A nanobody against a helical face of a nucleotidyltransferase domain

A tryptophan marks one end of this site on the polymerase beta nucleotidyltransferase domain-containing protein of Marinobacterium nitratireducens. From it runs a helical strip of leucines, bordered by acidic side chains and neighbouring loops. Everything said here about binding, structures and outcomes alike, comes from computation rather than measurement.

Target: MSDQDRLLERIEQLAQKNDNITVLWLYGSRAKGTAQPESDYDLAVAFRRFPDDAWDRRLQPELLALEWADELGMPTSRLSVADINHIPLTLAHSIIRDGKVLLANDRLRLAREENRITSMWELDHEYHKRQFGDV

Starting nanobody: QVKLEESGGGLVQAGRSLRLSCAASEHIFGSNYMGWFRQAPGKERESVAVIKTKSDSTSYADSVKGRFTISRDNAKKTLYLQMNSLKPEDTAVYYCAAIWVDPRISTSWGQGTQVTVSS

Modelled complex:
């Protein structure tokens, strides 16, 4: 079992204990199979609940990354967490297209996020065609 | 009643250093995380540095790694941000914050202290 496989198993266990996590993705080089041993772990989450305050919502993924890096005994610079609902569309689309689902406690939520992001991406493509022609 | 109070801001030339302080009440200093955030004119507030109060584990924005250091003095109930090798892009209002894991408790913010870095 590789070091990456052991670490990902621990991450999945941490996510299973957190009832505020409905879906967890791995993305970036480790999902694409192009990672080096020192490459970052890029994770994305669909959170179940969001604080009312916008700044507290922005902090959710950052605090989760800090907590998990501490639990895993790894530098915080090597672990990132993205909130699938509050990232740029281009990143969200790459996550659902190229990423790997590590955990889906709510498969309906997974389907809704995939549909939302795909639909938004297709709309953006159609807008571009109208503005600049078919390229 | 002021629960968090920042100090140490000012006008400084690029390449120089500043140390920000944040005095906190005992209740606030007992939060789960404390941190420094900044907001430049016309931009959204961003995280600069966060420290987990129990373990002193830290996280830094990429733009400040190696230049800024967050620390705490438990006896003085004070949070610090040491800012070295300052750049014009570090110009912002800097806010101290106390953060709880309980979502029913909102983040507590200070009033902010202005840092201006001239070239």
């Amino acid at each position: 079992m590789s070091d990456q496989d052991r670490l990902l198993e621990r991450i999945e266990q941490l996510a299973q204990k957190n009832d505020n996590i409905t879906v967890l993705w791995l993305y970036g080089s480790r999902a694409k199979g192009t990672a080096q041993p020192e490459s970052d772990y890029d994770l994305a989450v669909a959170f179940r609940r969001f604080p009312d305050d916008a700044w507290d919502r922005r902090l959710q993924p950052e605090l989760l990354a800090l907590e998990w890096a501490d639990e895993l005994g790894m530098p915080t610079s090597r672990l990132s967490v993205a909130d699938i609902n509050h990232i740029p569309l281009t990143l969200a689309h790459s996550i659902i297209r190229d990423g790997k689902v590590l955990l889906a406690n709510d498969r309906l939520r997974l389907a809704r996020e995939e549909n939302r992001i795909t639909s938004m991406w297709e709309l953006d493509h159609e807008y571009h065609k109208r503005q600049f022609g078919d390229v | 009643q002021v629960k968090l109070e920042e100090s140490g801001g000012g006008l400084v030339q690029a390449g120089r250093s500043l140390r920000l302080s944040c005095a906190a009440s005992e209740h606030i200093f007992g939060s789960n995380y404390m941190g420094w955030f900044r907001q430049a004119p016309g931009k959204e507030r961003e995280s600069v540095a966060v420290i987990k109060t129990k373990s002193d584990s830290t996280s830094y924005a990429d733009s400040v790694k190696g230049r800024f250091t967050i620390s705490r003095d438990n006896a003085k109930k004070t949070l610090y941000l040491q800012m070295n090798s300052l750049k014009p892009e570090d110009t912002a209002v800097y806010y101290c914050a106390a953060i709880w894991v309980d979502p029913r408790i909102s983040t507590s913010w200070g009033q902010g202290t202005q840092v201006t870095v001239s070239s």

Numbering is sequential along each chain, not an antibody scheme. At the start, the binder's framework residues Arg45 and Trp109 lay against target Trp55, while its Phe37, Ile99 and Tyr33 covered target Leu59, Leu63 and Leu66. Its CDR2 faced target Glu67, Asp70 and Thr76. Each step mutated the best binder so far, the template, and was compared with it.

1. With Tyr33Ile + Ser55Phe + Ser57Asp, predicted binding went down sharply, and the template stayed. In CDR1, Tyr33 had covered target Leu63 and Leu66 and hydrogen-bonded to Glu67. In CDR2, Ser57 had hydrogen-bonded to target Asp70, which Ser55 only brushed. The variant could not be placed reliably, so its contacts are unknown. Losing the ring and putting a carboxylate beside Asp70 were both plausible costs.

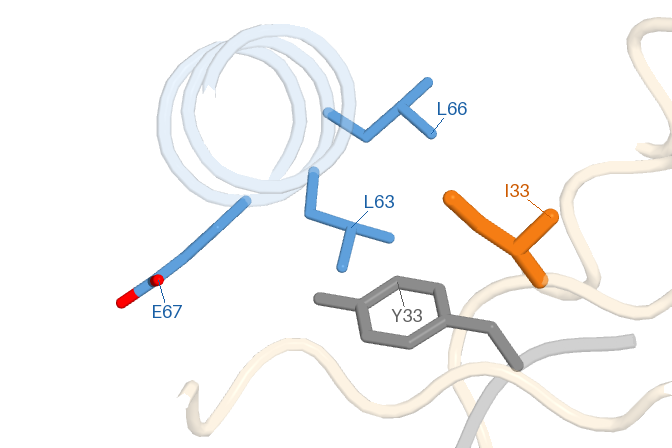
Tyr33Ile beside target Leu63, Leu66 and Glu67, with the old side chain gray, the new one orange and target residues blue. The close-ups each come from a single predicted structure, whose polar contacts are dashed; only those that persist from model to model count as bonds in the text.

2. Tyr33Phe + Ser55Asn + Ser57Gly was evaluated next, and the prediction was strongly unfavorable. Again no dependable complex emerged, and the template was unchanged. Phenylalanine kept the ring that had covered the target leucines, while glycine removed the hydroxyl that had bonded to Asp70 and may have loosened CDR2. No single mutation could be blamed.

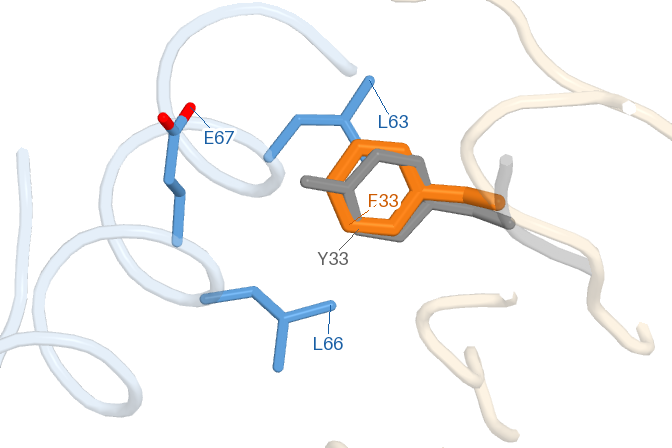
Tyr33Phe with target Leu63, Leu66 and Glu67.

3. Asp102Tyr pushed predicted binding far upward and became the template. Neither side chain at this CDR3 position held a steady target contact. The gains came elsewhere: binder Ile105 settled against target Asp56 and Leu59, and binder Ser59 against Leu66. The effect was presumably indirect, perhaps through a better loop shape or less negative charge facing an acidic surface.

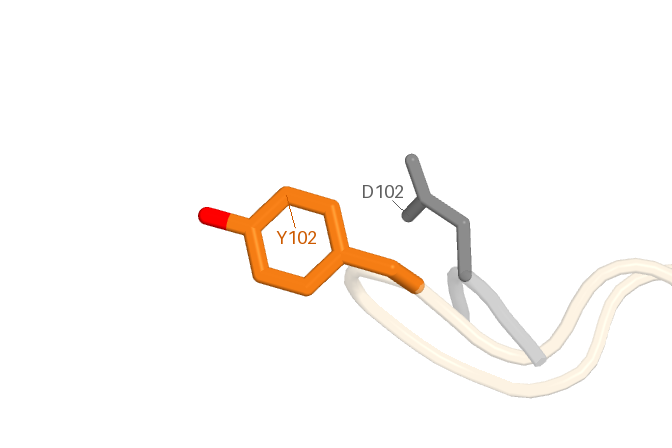
Asp102Tyr, with no target residue near enough to be drawn.

4. When Ser55Arg + Ser57Leu + Ser59Asn was made in CDR2, predicted binding fell, and the mutations were dropped. Ser55 and Ser57 had both been hydrogen-bonding to target Asp70, and Ser59 had rested on Leu66. Now Arg55 formed a salt bridge with Asp70, Leu57 lay across Leu66, Asp70 and Thr76, and Asn59 bonded to Thr76 instead of meeting Leu66. These reasonable-looking contacts did not explain the decline.

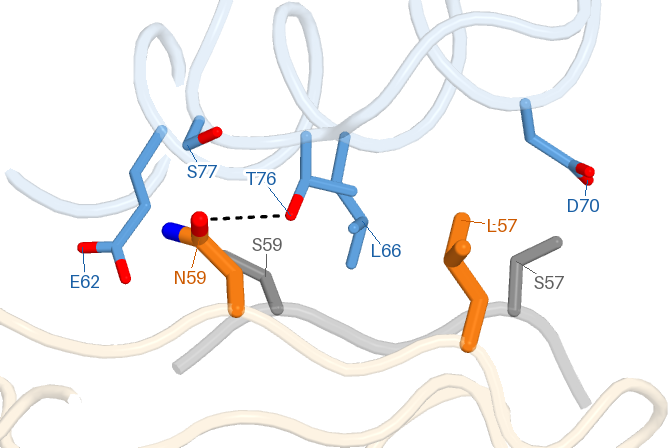
Ser57Leu + Ser59Asn near target Leu66, Asp70 and Thr76.

5. For Ser57Arg + Ser106Lys the computed verdict was neutral, so the template stood. Arg57 replaced the serine's hydrogen bond to target Asp70 with a salt bridge, lay along Leu66 and reached the backbone of Ala69 and Met74. In CDR3, Lys106 only grazed target Asp56, as the serine had, while binder Thr107 gained a backbone hydrogen bond to it. The cost of ordering and desolvating an arginine may have cancelled its new contacts.

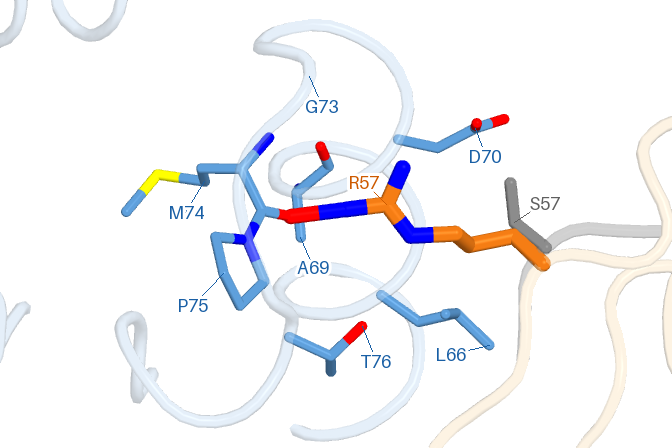
Ser57Arg among target Leu66, Ala69, Asp70 and Met74.

6. Arg104Thr + Ser106Thr moved predicted binding upward, and both were carried forward. Arg104 gave up a salt bridge with target Asp52, leaving a threonine that just reached Pro51. Position 106 stayed at the fringe of target Asp56. The contacts offered no explanation, though two beta-branched residues might have steadied CDR3.

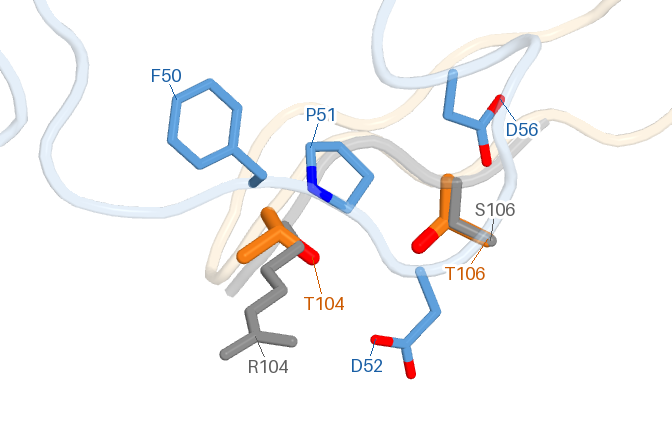
Arg104Thr + Ser106Thr near target Pro51, Asp52 and Asp56.

7. With Ser59Gly + Thr106Val, modelled binding went down, and the template was kept. Binder Ser59 had been lying against target Leu66 and Thr76. Glycine hardly reached either, and the neighbouring Thr58 lost its backbone hydrogen bond to Thr76. Val106 remained as marginal to target Asp56 as the threonine, so the loosened CDR2 strand was the likelier cause.

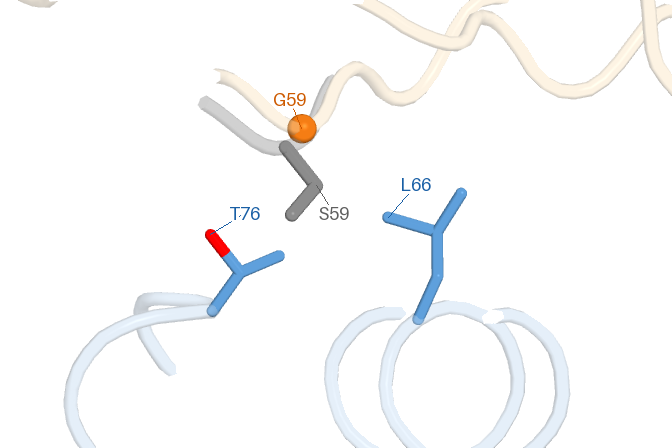
Ser59Gly opposite target Leu66 and Thr76.

8. The prediction for Lys52Thr + Thr58Glu, both in CDR2, was unfavorable, and neither was retained. Lys52 had formed salt bridges with target Glu67 and Asp70, whereas the shorter threonine met Leu66. Glu58 lost the backbone hydrogen bond to target Thr76, and binder Tyr33 lost its bond to Glu67. Leaving Asp70 without a partner at 52 while adding an acid nearby may have been too much together.

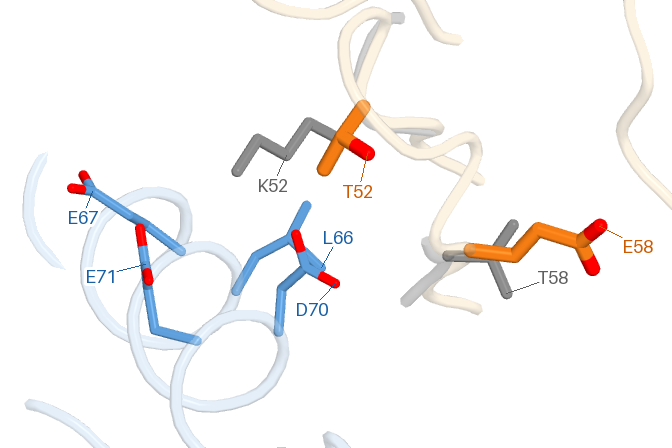
Lys52Thr + Thr58Glu with target Leu66, Glu67, Asp70 and Glu71.

9. Tyr33Met + Ile105Tyr + Thr107Asn drove predicted binding far downward and was discarded. No trustworthy binding mode remained. The mutations had altered the ring over target Leu63 and Leu66, the hydrogen bond from Thr107 to Asp56, and Ile105, which had nestled among Asp56, Leu59, Gln60 and Leu63. A tyrosine may have been too large for that recess, but it was not tested alone.

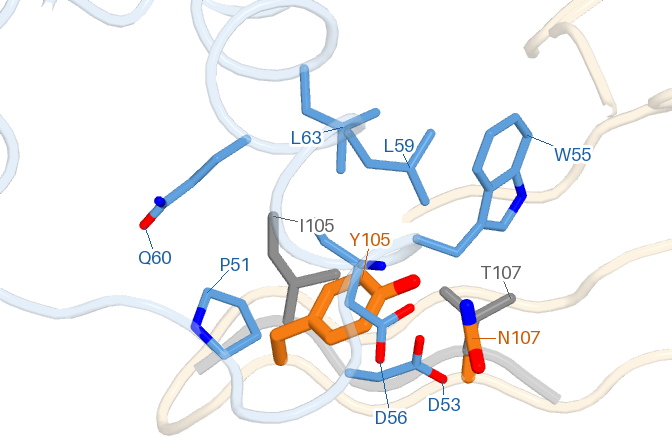
Ile105Tyr + Thr107Asn laid onto the earlier design's pose, near target Asp56, Leu59, Gln60 and Leu63.

10. On making Ser57Ala + Val101Thr + Ile105Val, predicted binding went up, giving a new template. Ala57 still rested against target Asp70 without the hydrogen bond, and Thr101, like the valine, only skimmed Leu63. Val105 kept the isoleucine's neighbours, Asp56, Leu59, Gln60 and Leu63. Binder Pro103 and Thr107 gained backbone hydrogen bonds to target Arg49 and Asp56, respectively, suggesting that a slightly smaller residue at 105 let CDR3 sit closer.

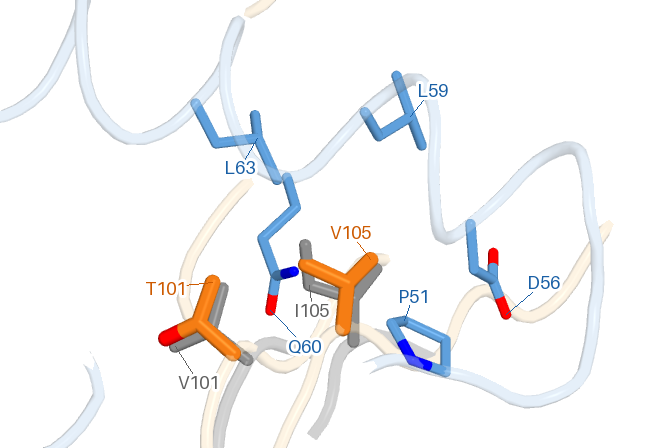
Ile105Val + Val101Thr against target Asp56, Leu59, Gln60 and Leu63.

11. Gly30Asn + Tyr33Phe + Lys52Leu came out as favorable in the prediction, and all three joined the template. Position 30 in CDR1 had no steady contact before or after. Phe33 still covered target Leu63 and Leu66 but could not bond to Glu67, and Leu52 lay against Asp70 in place of the lysine's salt bridges. Binder Tyr102 gained a hydrogen bond to target Asp19 and Pro103 closed against Arg49, while binder Ser47 lost its bond to Glu62. The polar links to Glu67 were evidently dispensable here, and Tyr33Phe alone was unlikely to explain step 2.

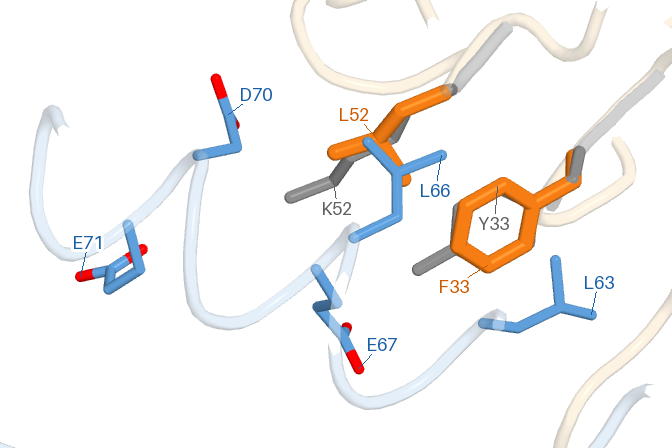
Tyr33Phe + Lys52Leu facing target Leu63, Leu66, Glu67 and Asp70.

12. Ile99Glu + Tyr102Asn + Thr104Glu sent predicted binding steeply downward, leaving the template in place. The variant had no reliable position on the target. In the template, Ile99 touched target Leu63, Tyr102 bonded to Asp19, and Thr104 had come to lie against Arg49, Phe50 and Pro51. All three CDR3 side chains were replaced, and a carboxylate against the leucine strip was probably especially costly.

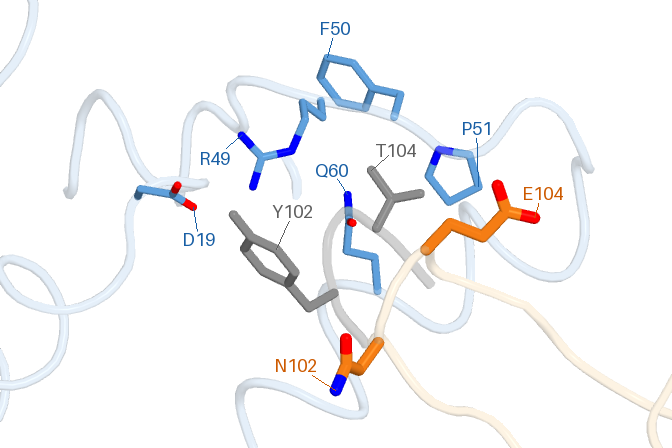
Thr104Glu + Tyr102Asn laid onto the earlier design's pose, near target Asp19, Arg49, Phe50 and Pro51.

13. With Pro103Gly + Val105Ile, computed binding dropped, and the pair was set aside. Gly103 lost the proline's close fit and backbone hydrogen bond to target Arg49. Ile105 kept the valine's contacts and added Pro51, but binder Tyr102 let go of Asp19, and Thr104 of Phe50 and Pro51. Extra flexibility, extra bulk or both seemed to have eased CDR3 off the target's loops.

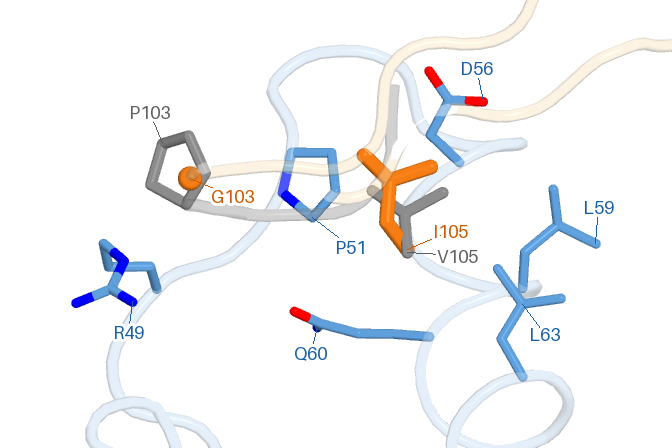
Val105Ile + Pro103Gly with target Arg49, Pro51, Asp56, Leu59, Gln60 and Leu63.

14. Ser55Tyr + Thr58Asn + Ser59Val was predicted to be unfavorable and was not kept. Tyr55 bonded to target Glu71 instead of Asp70, Asn58 lost the threonine's faint contact with Leu66 and Thr76, and Val59 added Thr76 to its contact with Leu66. Binder Val50 and Ala57 came away from Leu66 and Asp70, respectively, and Tyr102 from Asp19. The larger side chains may have propped CDR2 off the helix.

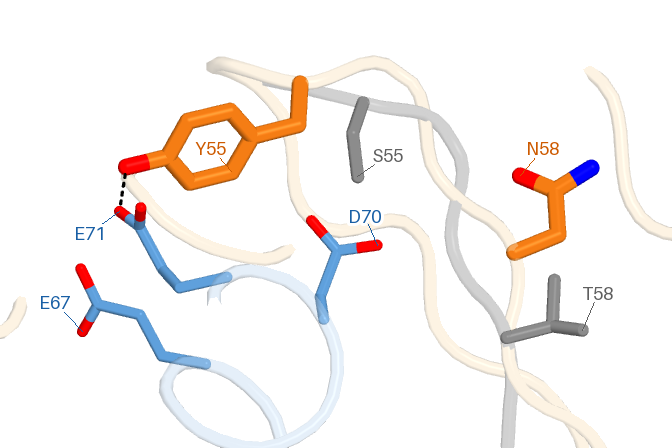
Ser55Tyr + Thr58Asn near target Glu67, Asp70 and Glu71.

15. Val105Gly on its own pushed predicted binding far downward, so the valine stayed. It had filled the space among target Asp56, Leu59, Gln60 and Leu63, whereas glycine only brushed Pro51 and Asp56. Binder Tyr102 also lost its bond to Asp19, and Pro103 its snug contact with Arg49. Regaining the bond from Ser47 to target Glu62 did not compensate. This side chain appeared to anchor the whole loop.

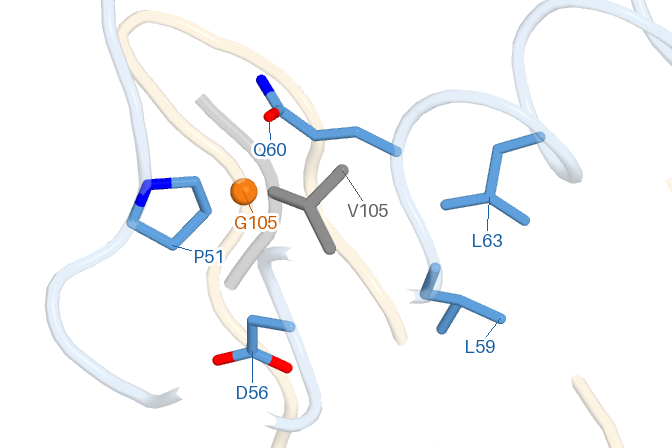
Val105Gly beside target Asp56, Leu59, Gln60 and Leu63.

16. After Phe33His + Pro103Leu + Thr107His, modelled binding was much weaker, and the template held. The binder shifted on the target. His33 still met Leu63 and Leu66 and, along with Thr101, bonded to Glu67, but Ile99 left Leu63 and Tyr102 left Asp19. Leu103 lost the proline's grip on Arg49, and His107 kept a hydrogen bond to Asp56 but lost the backbone one. New polar contacts apparently could not make up for an unseated CDR3.

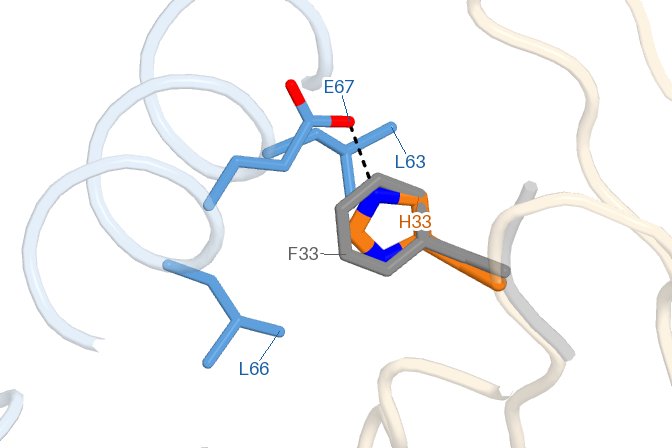
Phe33His with target Leu63, Leu66 and Glu67.

17. For Phe33Asp + Thr104Arg the prediction was strongly unfavorable, and the template was retained. Asp33 gave up the ring's cover of target Leu63 and Leu66 and brought its charge close to Glu67. Arg104 only grazed Arg49, Phe50 and Pro51, where the threonine had fitted closely. Binder Phe37 came off Leu59, and Ile99 slid from Leu63 to Leu59. Since earlier templates had tolerated Arg104, the aspartate was the stronger suspect.

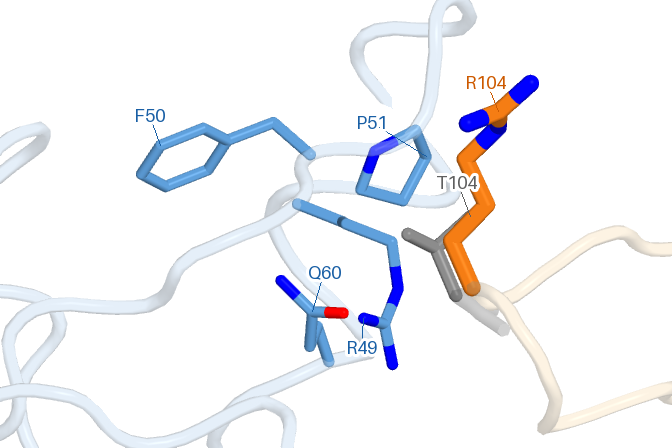
Thr104Arg near target Arg49, Phe50, Pro51 and Gln60.

The best design overall was that of step 11, with a confidently modelled interface and far better predicted binding than the start. It carried Gly30Asn + Tyr33Phe + Lys52Leu + Ser57Ala + Val101Thr + Asp102Tyr + Arg104Thr + Ile105Val + Ser106Thr.

Final nanobody: QVKLEESGGGLVQAGRSLRLSCAASEHIFNSNFMGWFRQAPGKERESVAVILTKSDATSYADSVKGRFTISRDNAKKTLYLQMNSLKPEDTAVYYCAAIWTYPTVTTSWGQGTQVTVSS

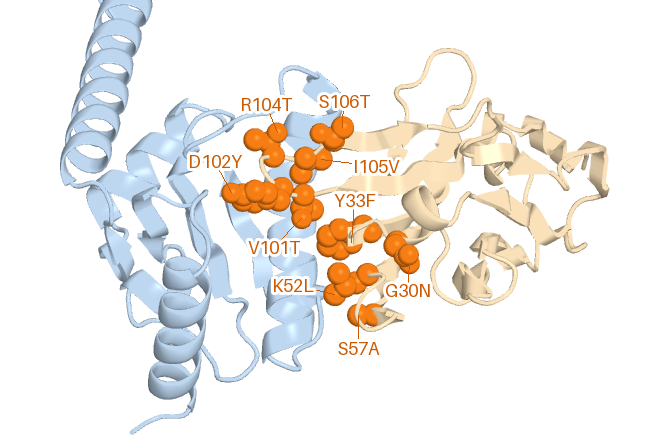
The whole final complex, with the target pale blue, the binder pale orange and the side chains that differ from the start as orange spheres.

For this target, the predictions favored nonpolar cover along the helix. Binder Phe37 and Trp109 met target Trp55, and Phe37 also met Leu59, with Glu44 pairing with target Arg58 at the edge. A ring at binder position 33 covered Leu63 and Leu66, assisted by Ile99 and Val50. Position 105 needed a compact, branched hydrophobic side chain among target Asp56, Leu59, Gln60 and Leu63, and the best design had valine.

Around that anchor, the predictions favored tyrosine at 102, Pro103 and Thr104 against the target's Arg49 to Pro51 loop, and Thr107 hydrogen-bonded to Asp56. In CDR2 they favored Leu52 against target Asp70, with small residues at 55, 57 and 59. They disfavored variants with acids facing the leucine strip or its acidic border, glycine at contact positions, or several enlarged CDR2 side chains, although most of these changes came in combination. Added salt bridges brought no predicted gain, and some were given up as designs improved, so close fit appeared to matter more than charge pairing.